Fitting a helical minibinder to a DUF5655 domain

The surface covered by this 63-residue minibinder consisted of a stretch of beta strands, an adjoining hydrophobic loop and the end of a helix. It belonged to the target, a DUF5655 domain-containing protein from Candidatus Marsarchaeota group 2. All structures and outcomes described here were computed, and none was measured in a laboratory.

Target sequence: MSSVFDRLSEDKKRVLSELRAQIMQLDSEIIEQVRPHRIVYSKNFLMMDFAEITLKGNAIQVTPISREANKTETVLVNDPESIQRAIDVVRAALKRLTD

Starting binder sequence: HKTPKEQALELMGAHAGEVRAVVAEKTKDVPSEKERDALSTEILERNFELAVAAVEKKNAEAQ

Predicted starting complex, target first:
Amino acid sequence: MSSVFDRLSEDKKRVLSELRAQIMQLDSEIIEQVRPHRIVYSKNFLMMDFAEITLKGNAIQVTPISREANKTETVLVNDPESIQRAIDVVRAALKRLTD
Amino acid sequence: HKTPKEQALELMGAHAGEVRAVVAEKTKDVPSEKERDALSTEILERNFELAVAAVEKKNAEAQ
């Protein structure tokens, strides 16, 4: 089963690969699951989801998953600065999950 | 010589109470028994996929 991410340009695949690598570095227990239309990140195999990557058109989006009153904010990722912004948001979501 | 899938089933079995608790929490607001059963199946299938991924990650890190 392929995913929508397989059709990204090579430049966007490189950006996605770097983003995915940096997310996985945040914690040794993070599990990544590539689904047909999104990539989901969980703290452990018990489905403690904290972030997902989706596409809007050809744009890479990172969305933290949170149950707090604050609305989740999608970060568009296309360069190193936007990767860093996405990582900061994902790290915050991961920290809130363990609180 | 257990496969990752066999290891994942053992992991889920070792945490069966926690797995049941996750299923219960995610299905608690679904009023139809038929819809709850369908959702529970989907959750368990996803849980199995995550367990396989966890096992594969652990096996790769042991290298």

In the starting model, the binder's first helix lay against the target loop carrying F45, L46 and M47. Its second helix touched the same loop, crossed target strand residues I31 and Q33, and reached target M24 and S28. Every swap was made in the binder, and each variant was built on and compared with the best design so far.

The first variant, A53L, replaced a second-helix alanine that only grazed target I31. Its predicted grip on the target was tighter than before, and the swap was kept. The leucine rested against target I31 and Q33, probably filling space over the strand that a methyl group could not reach.

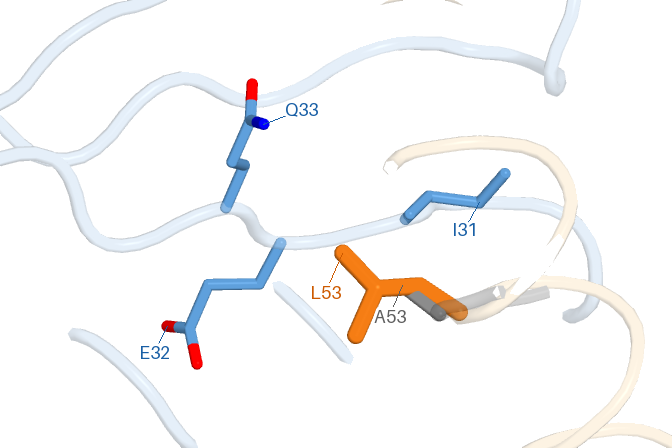
The A53L swap beside target I31, E32 and Q33, with the old side chain in gray, the new one in orange and target residues in blue. Here and below, any dashes link polar atoms that lie close in one sampled model; the discussion ignores those that don't recur across predictions.

I43F+R46W+K57H altered the second helix. Binder I43 and R46 lay against target M47, and R46 also made a hydrogen bond to target Q33 and a salt bridge to target D49. Binder K57 touched target M24 and bonded to the backbone of target S28. Upon these swaps, the complex was predicted to form far less readily, and they were dropped. Phenylalanine and tryptophan both still touched target M47, and tryptophan kept the bond to target Q33, but the salt bridge was gone and histidine merely brushed target S28. Either loss could have contributed.

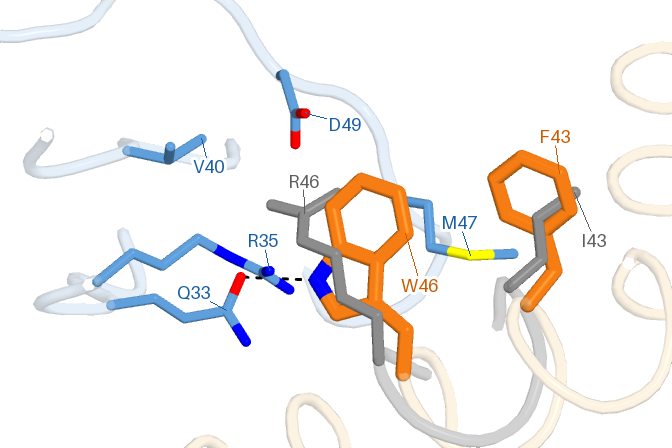
R46W and I43F with target Q33, R35, V40, M47 and D49.

R46Q+N47Q+A51I changed the same arginine along with binder N47, which bonded to the backbone of target F45 and touched target M47, and binder A51, which sat against target F45. With these swaps, the binder was expected to bind far worse. It could not be placed reliably on the target, so no new contacts were available to explain the result.

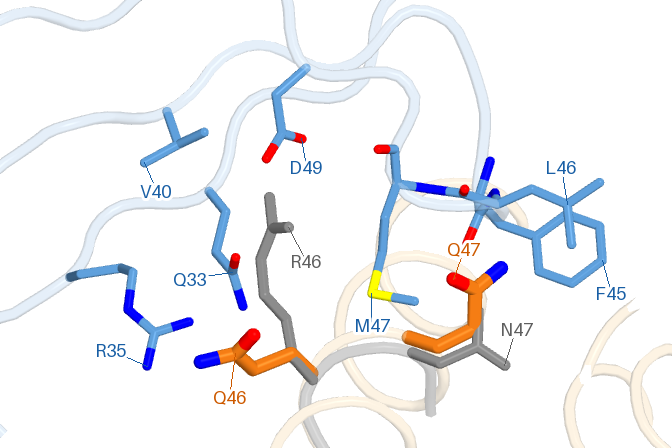
R46Q and N47Q superimposed on the earlier design's pose, with target Q33, F45, M47 and D49 among the residues drawn.

E18I+K57Q replaced a first-helix glutamate lying on target L46 and the lysine that reached target M24 and S28. This variant's modelled grip was much looser. Isoleucine still met target L46, while glutamine shifted to target I31 and the backbone of target I30 and E32. The shorter, neutral side chain may have been a poor substitute for lysine, although the swap at position 18 could also have mattered.

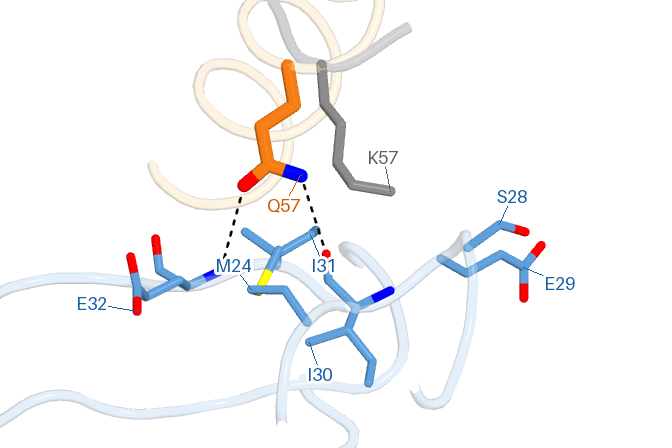
K57Q with target M24, S28, E29, I30, I31 and E32.

G13A+N47M changed a first-helix glycine with no lasting target contact and the asparagine bonded to the backbone of target F45. The complex was computed to form far less readily, with no dependable binding arrangement. A methionine side chain cannot reproduce that hydrogen bond, but the cause remained unresolved.

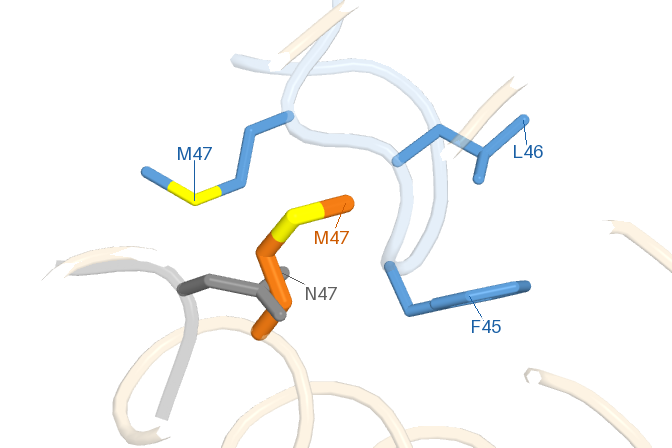
The binder's N47M swap beside target F45, L46 and M47.

R46K+E49D preserved both charges while changing the salt-bridging arginine and binder E49, each a hydrogen-bond partner of target Q33. The binder was predicted to bind far worse. Lysine only skimmed target M47, and the new aspartate made no persistent contact. Charge alone was apparently insufficient: lysine lacks arginine's branched array of hydrogen-bond donors, and aspartate is a carbon shorter than glutamate.

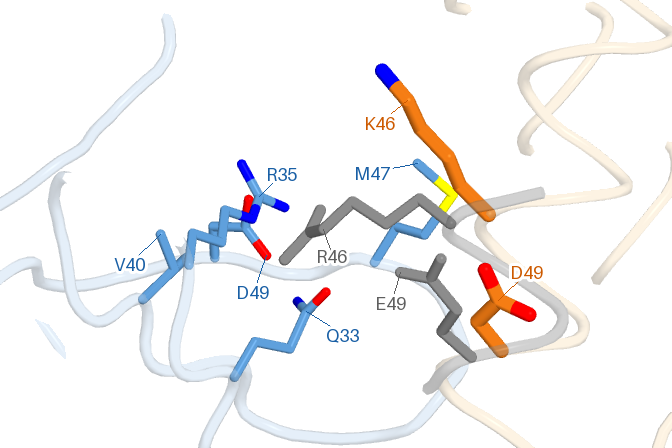
R46K and E49D with target Q33, R35, V40, M47 and D49.

H1S+K26Y changed the binder's first residue, which had no steady partner, and a first-helix lysine resting on target M47. The predicted grip was tighter, and both swaps joined A53L in the best design so far. Tyrosine lay against target M47, and binder V22 gained contact with target L46. The aromatic ring may have suited this hydrophobic loop, though its effect was not separated from that of the serine, which stayed out of the interface.

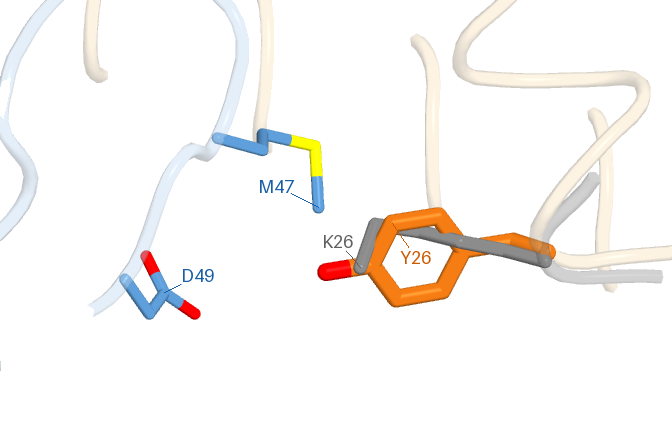
K26Y beside target M47 and D49.

N47I, made alone, replaced the asparagine bonded to the backbone of target F45. Upon this swap, the modelled complex formed far less readily, and no trustworthy placement emerged. In this background, the binder may have been unable to compensate for the lost bond or accommodate a branched side chain.

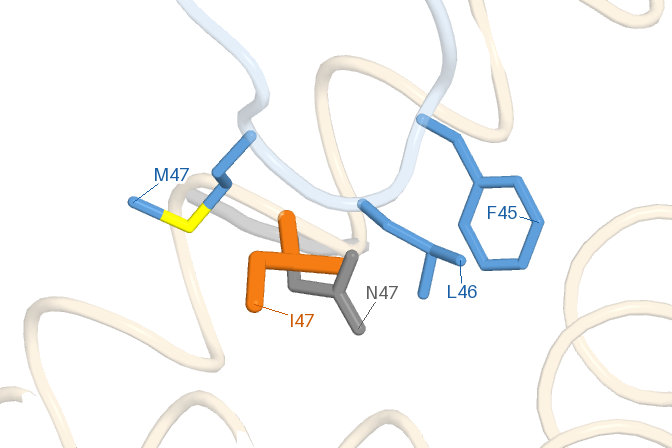
N47I overlaid on the earlier design's pose, with target F45, L46 and M47.

A51W put tryptophan in place of the alanine adjoining target F45. The binder was expected to bind much worse, and its position on the target became uncertain. Since a methyl group already reached the target's ring, a bulky side chain probably had no room, which would also fit the earlier variant containing A51I.

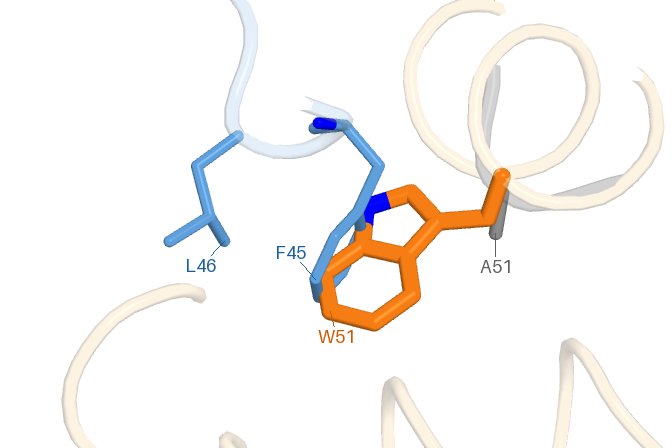
A51W superimposed on the earlier design's pose, beside target F45 and L46.

E49R+A54L changed the glutamate that bonded to target Q33, and by now formed a salt bridge with target R35, together with an alanine lying on target I31. The computed grip was far looser, with no reliable arrangement of the partners. Repulsion from target R35 and crowding at target I31 were both plausible causes.

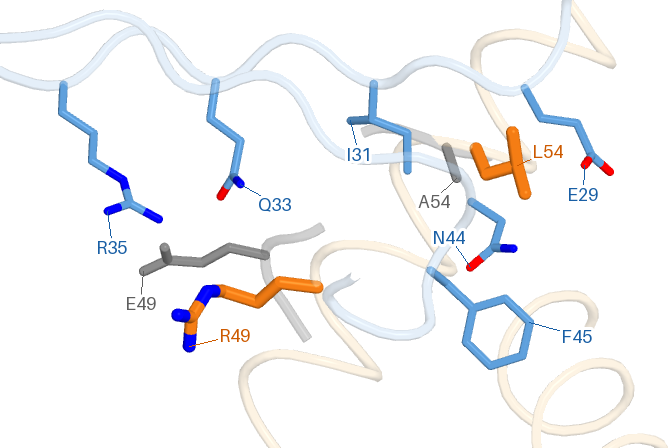
A54L and E49R with target E29, I31, Q33, R35, N44 and F45.

L50M+K57R+E61Q ran along the second helix. Binder L50 sat among target Q33, F45 and M47, binder K57 met target M24 and S28, and binder E61 grazed target S28. The complex was predicted to form about as readily, and the swaps were not kept. Methionine added contact with target I31, arginine bonded to the backbone of target M24, D27, S28 and I30, and glutamine bonded to that of target S28. However, binder E49 and L53 both lost hold of target Q33, perhaps cancelling the gains.

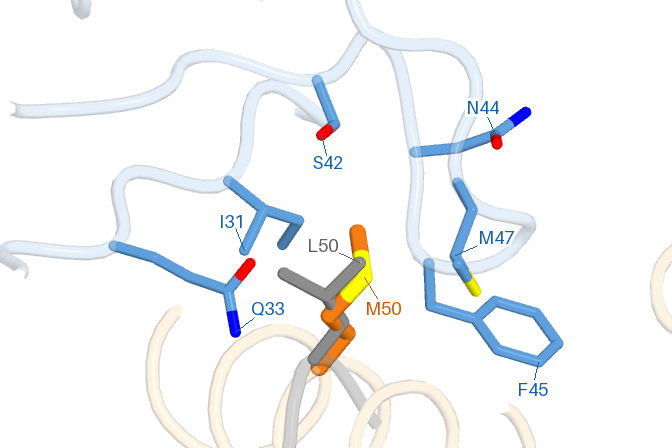
L50M among target I31, Q33, S42, N44, F45 and M47.

E10D+Y26R changed a first-helix glutamate without a stable target contact and the tyrosine on target M47. The binder was expected to bind about equally well, so the best design so far stood. The aspartate found no partner. Arginine kept the contact with target M47 and bonded to its backbone, but also lay against target R67, whose like charge may have offset some benefit.

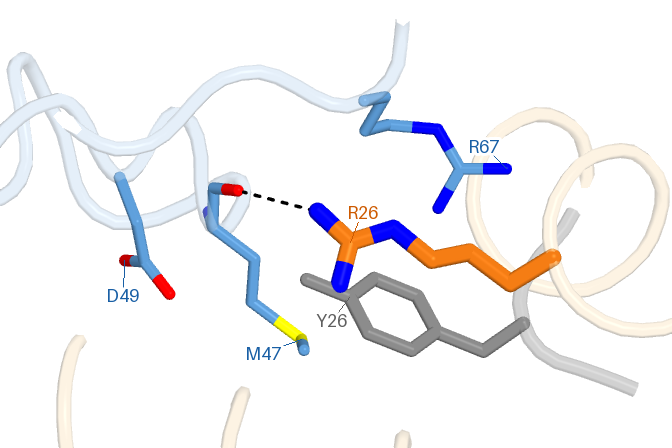
Y26R with target M47, D49 and R67.

D37E lengthened a second-helix side chain that had no regular contact with the target. The predicted grip was essentially no tighter or looser, and the swap was set aside. Glutamate made no lasting contact either, consistent with a mild change outside the interface.

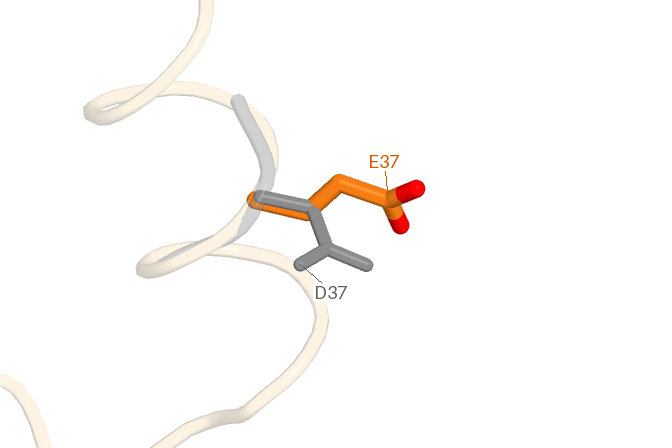
The D37E swap, with no target residue near enough to be drawn.

V19W+Y26M+E61S replaced a first-helix valine that brushed target F45 and L46, the tyrosine on target M47, and the glutamate near target S28. The modelled complex formed far less readily. Tryptophan met target L46, methionine met target M47, and serine had no steady partner. Binder K57 gained a bond to the backbone of target I30, but binder V22 lost both target L46 and M47. The large tryptophan may have pushed that part of the helix off the loop, though it was never tested alone.

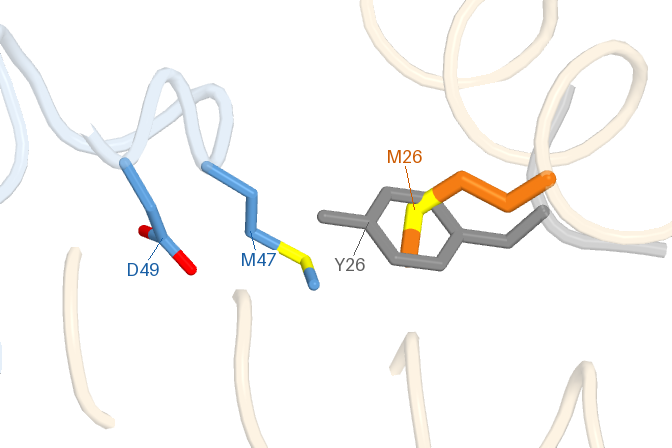
Y26M beside target M47 and D49.

Y26R by itself exchanged the tyrosine resting on target M47. The binder was predicted to bind about equally well, and tyrosine was retained. Arginine again touched target M47 and bonded to its backbone, this time without meeting target R67. Repulsion was therefore unlikely to be the whole explanation earlier, and the two side chains seemed comparably suited to this site.

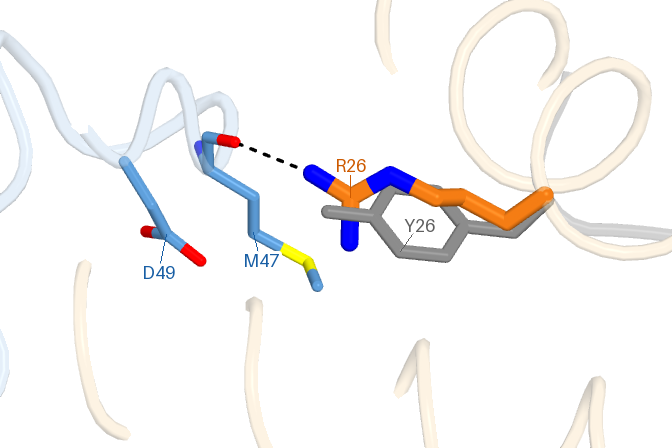
Y26R beside target M47 and D49.

Y26R+E33G+N47I changed that tyrosine, a binder loop glutamate with no steady target contact, and the asparagine bonded to the backbone of target F45. The predicted grip was tighter, and all three swaps were kept. Arginine bonded to the backbone of target M47 and isoleucine nestled against target F45 and M47, while binder V22 lost contact with target M47. Alone, Y26R had been neutral and N47I strongly unfavorable, so the effects depended on context. Perhaps the arginine's bond to the target loop replaced the asparagine's, or glycine let the helices adjust around isoleucine. The contacts could not distinguish these possibilities.

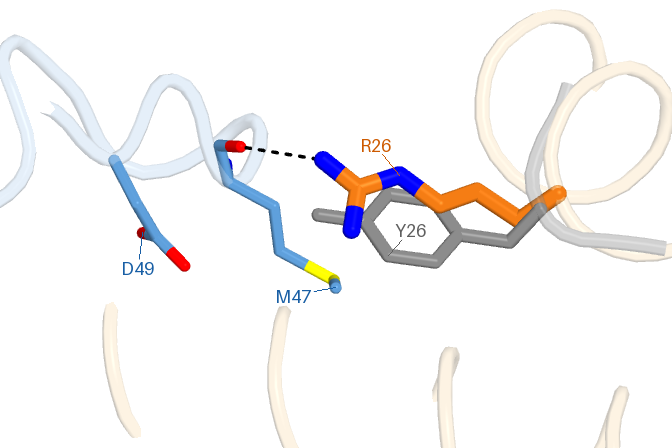
Y26R with target M47 and D49.

R46Y+K57L replaced the arginine that engaged target Q33, S42, M47 and D49 and the lysine that reached target M24 and S28. The complex was predicted to form far less readily, and the binder could not be positioned with confidence. Losing the salt bridge and the lysine's backbone bond was a likely cause, though the two swaps were not separated.

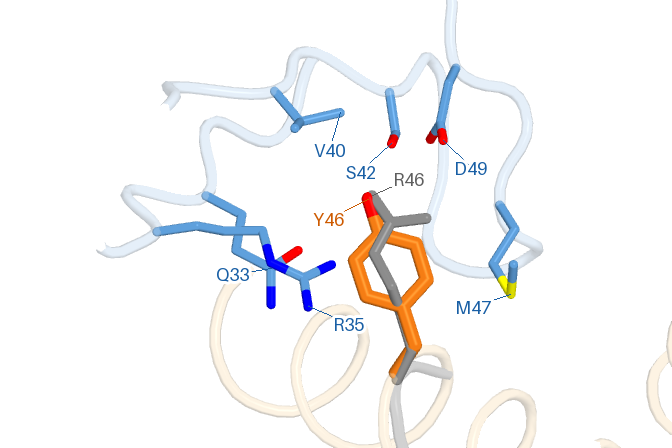
R46Y overlaid on the earlier design's pose, with target Q33, R35, V40, S42, M47 and D49.

The best design overall carried H1S+K26R+E33G+N47I+A53L relative to the start. It was predicted to bind far better than the starting design, and its interface was modelled with confidence.

Final binder sequence: SKTPKEQALELMGAHAGEVRAVVAERTKDVPSGKERDALSTEILERIFELAVLAVEKKNAEAQ

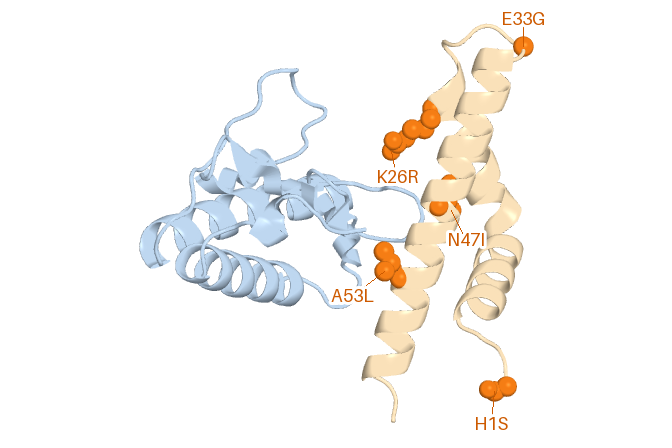
The whole final complex, with the target in pale blue, the binder in pale orange and side chains that differ from the start as orange spheres.

For this target, the predictions favored close hydrophobic cover of the loop and neighboring strand. Binder L11, H15, I47, L50 and A51 surrounded target F45, binder E18 and V22 met target L46, and binder R26, I43, I47 and L50 covered target M47. Leucine at binder position 53, over target I31 and Q33, was the one swap shown to help on its own. Position 26 accepted tyrosine or arginine, while isoleucine at 47 was favored only in the company of Y26R and E33G, leaving asparagine the safer choice otherwise.

Around this core, the predictions favored long polar side chains on the binder: arginine at 46 for target Q33, S42 and D49, glutamate at 49 for target Q33, and lysine or arginine at 57 for the backbone near target S28. These preferences came from combined swaps and were correspondingly less certain. The changes to avoid were bulk at binder position 51, probably also at 19 and 54, and swaps that removed the reach, charge or hydrogen-bonding groups at 46, 49 and 57.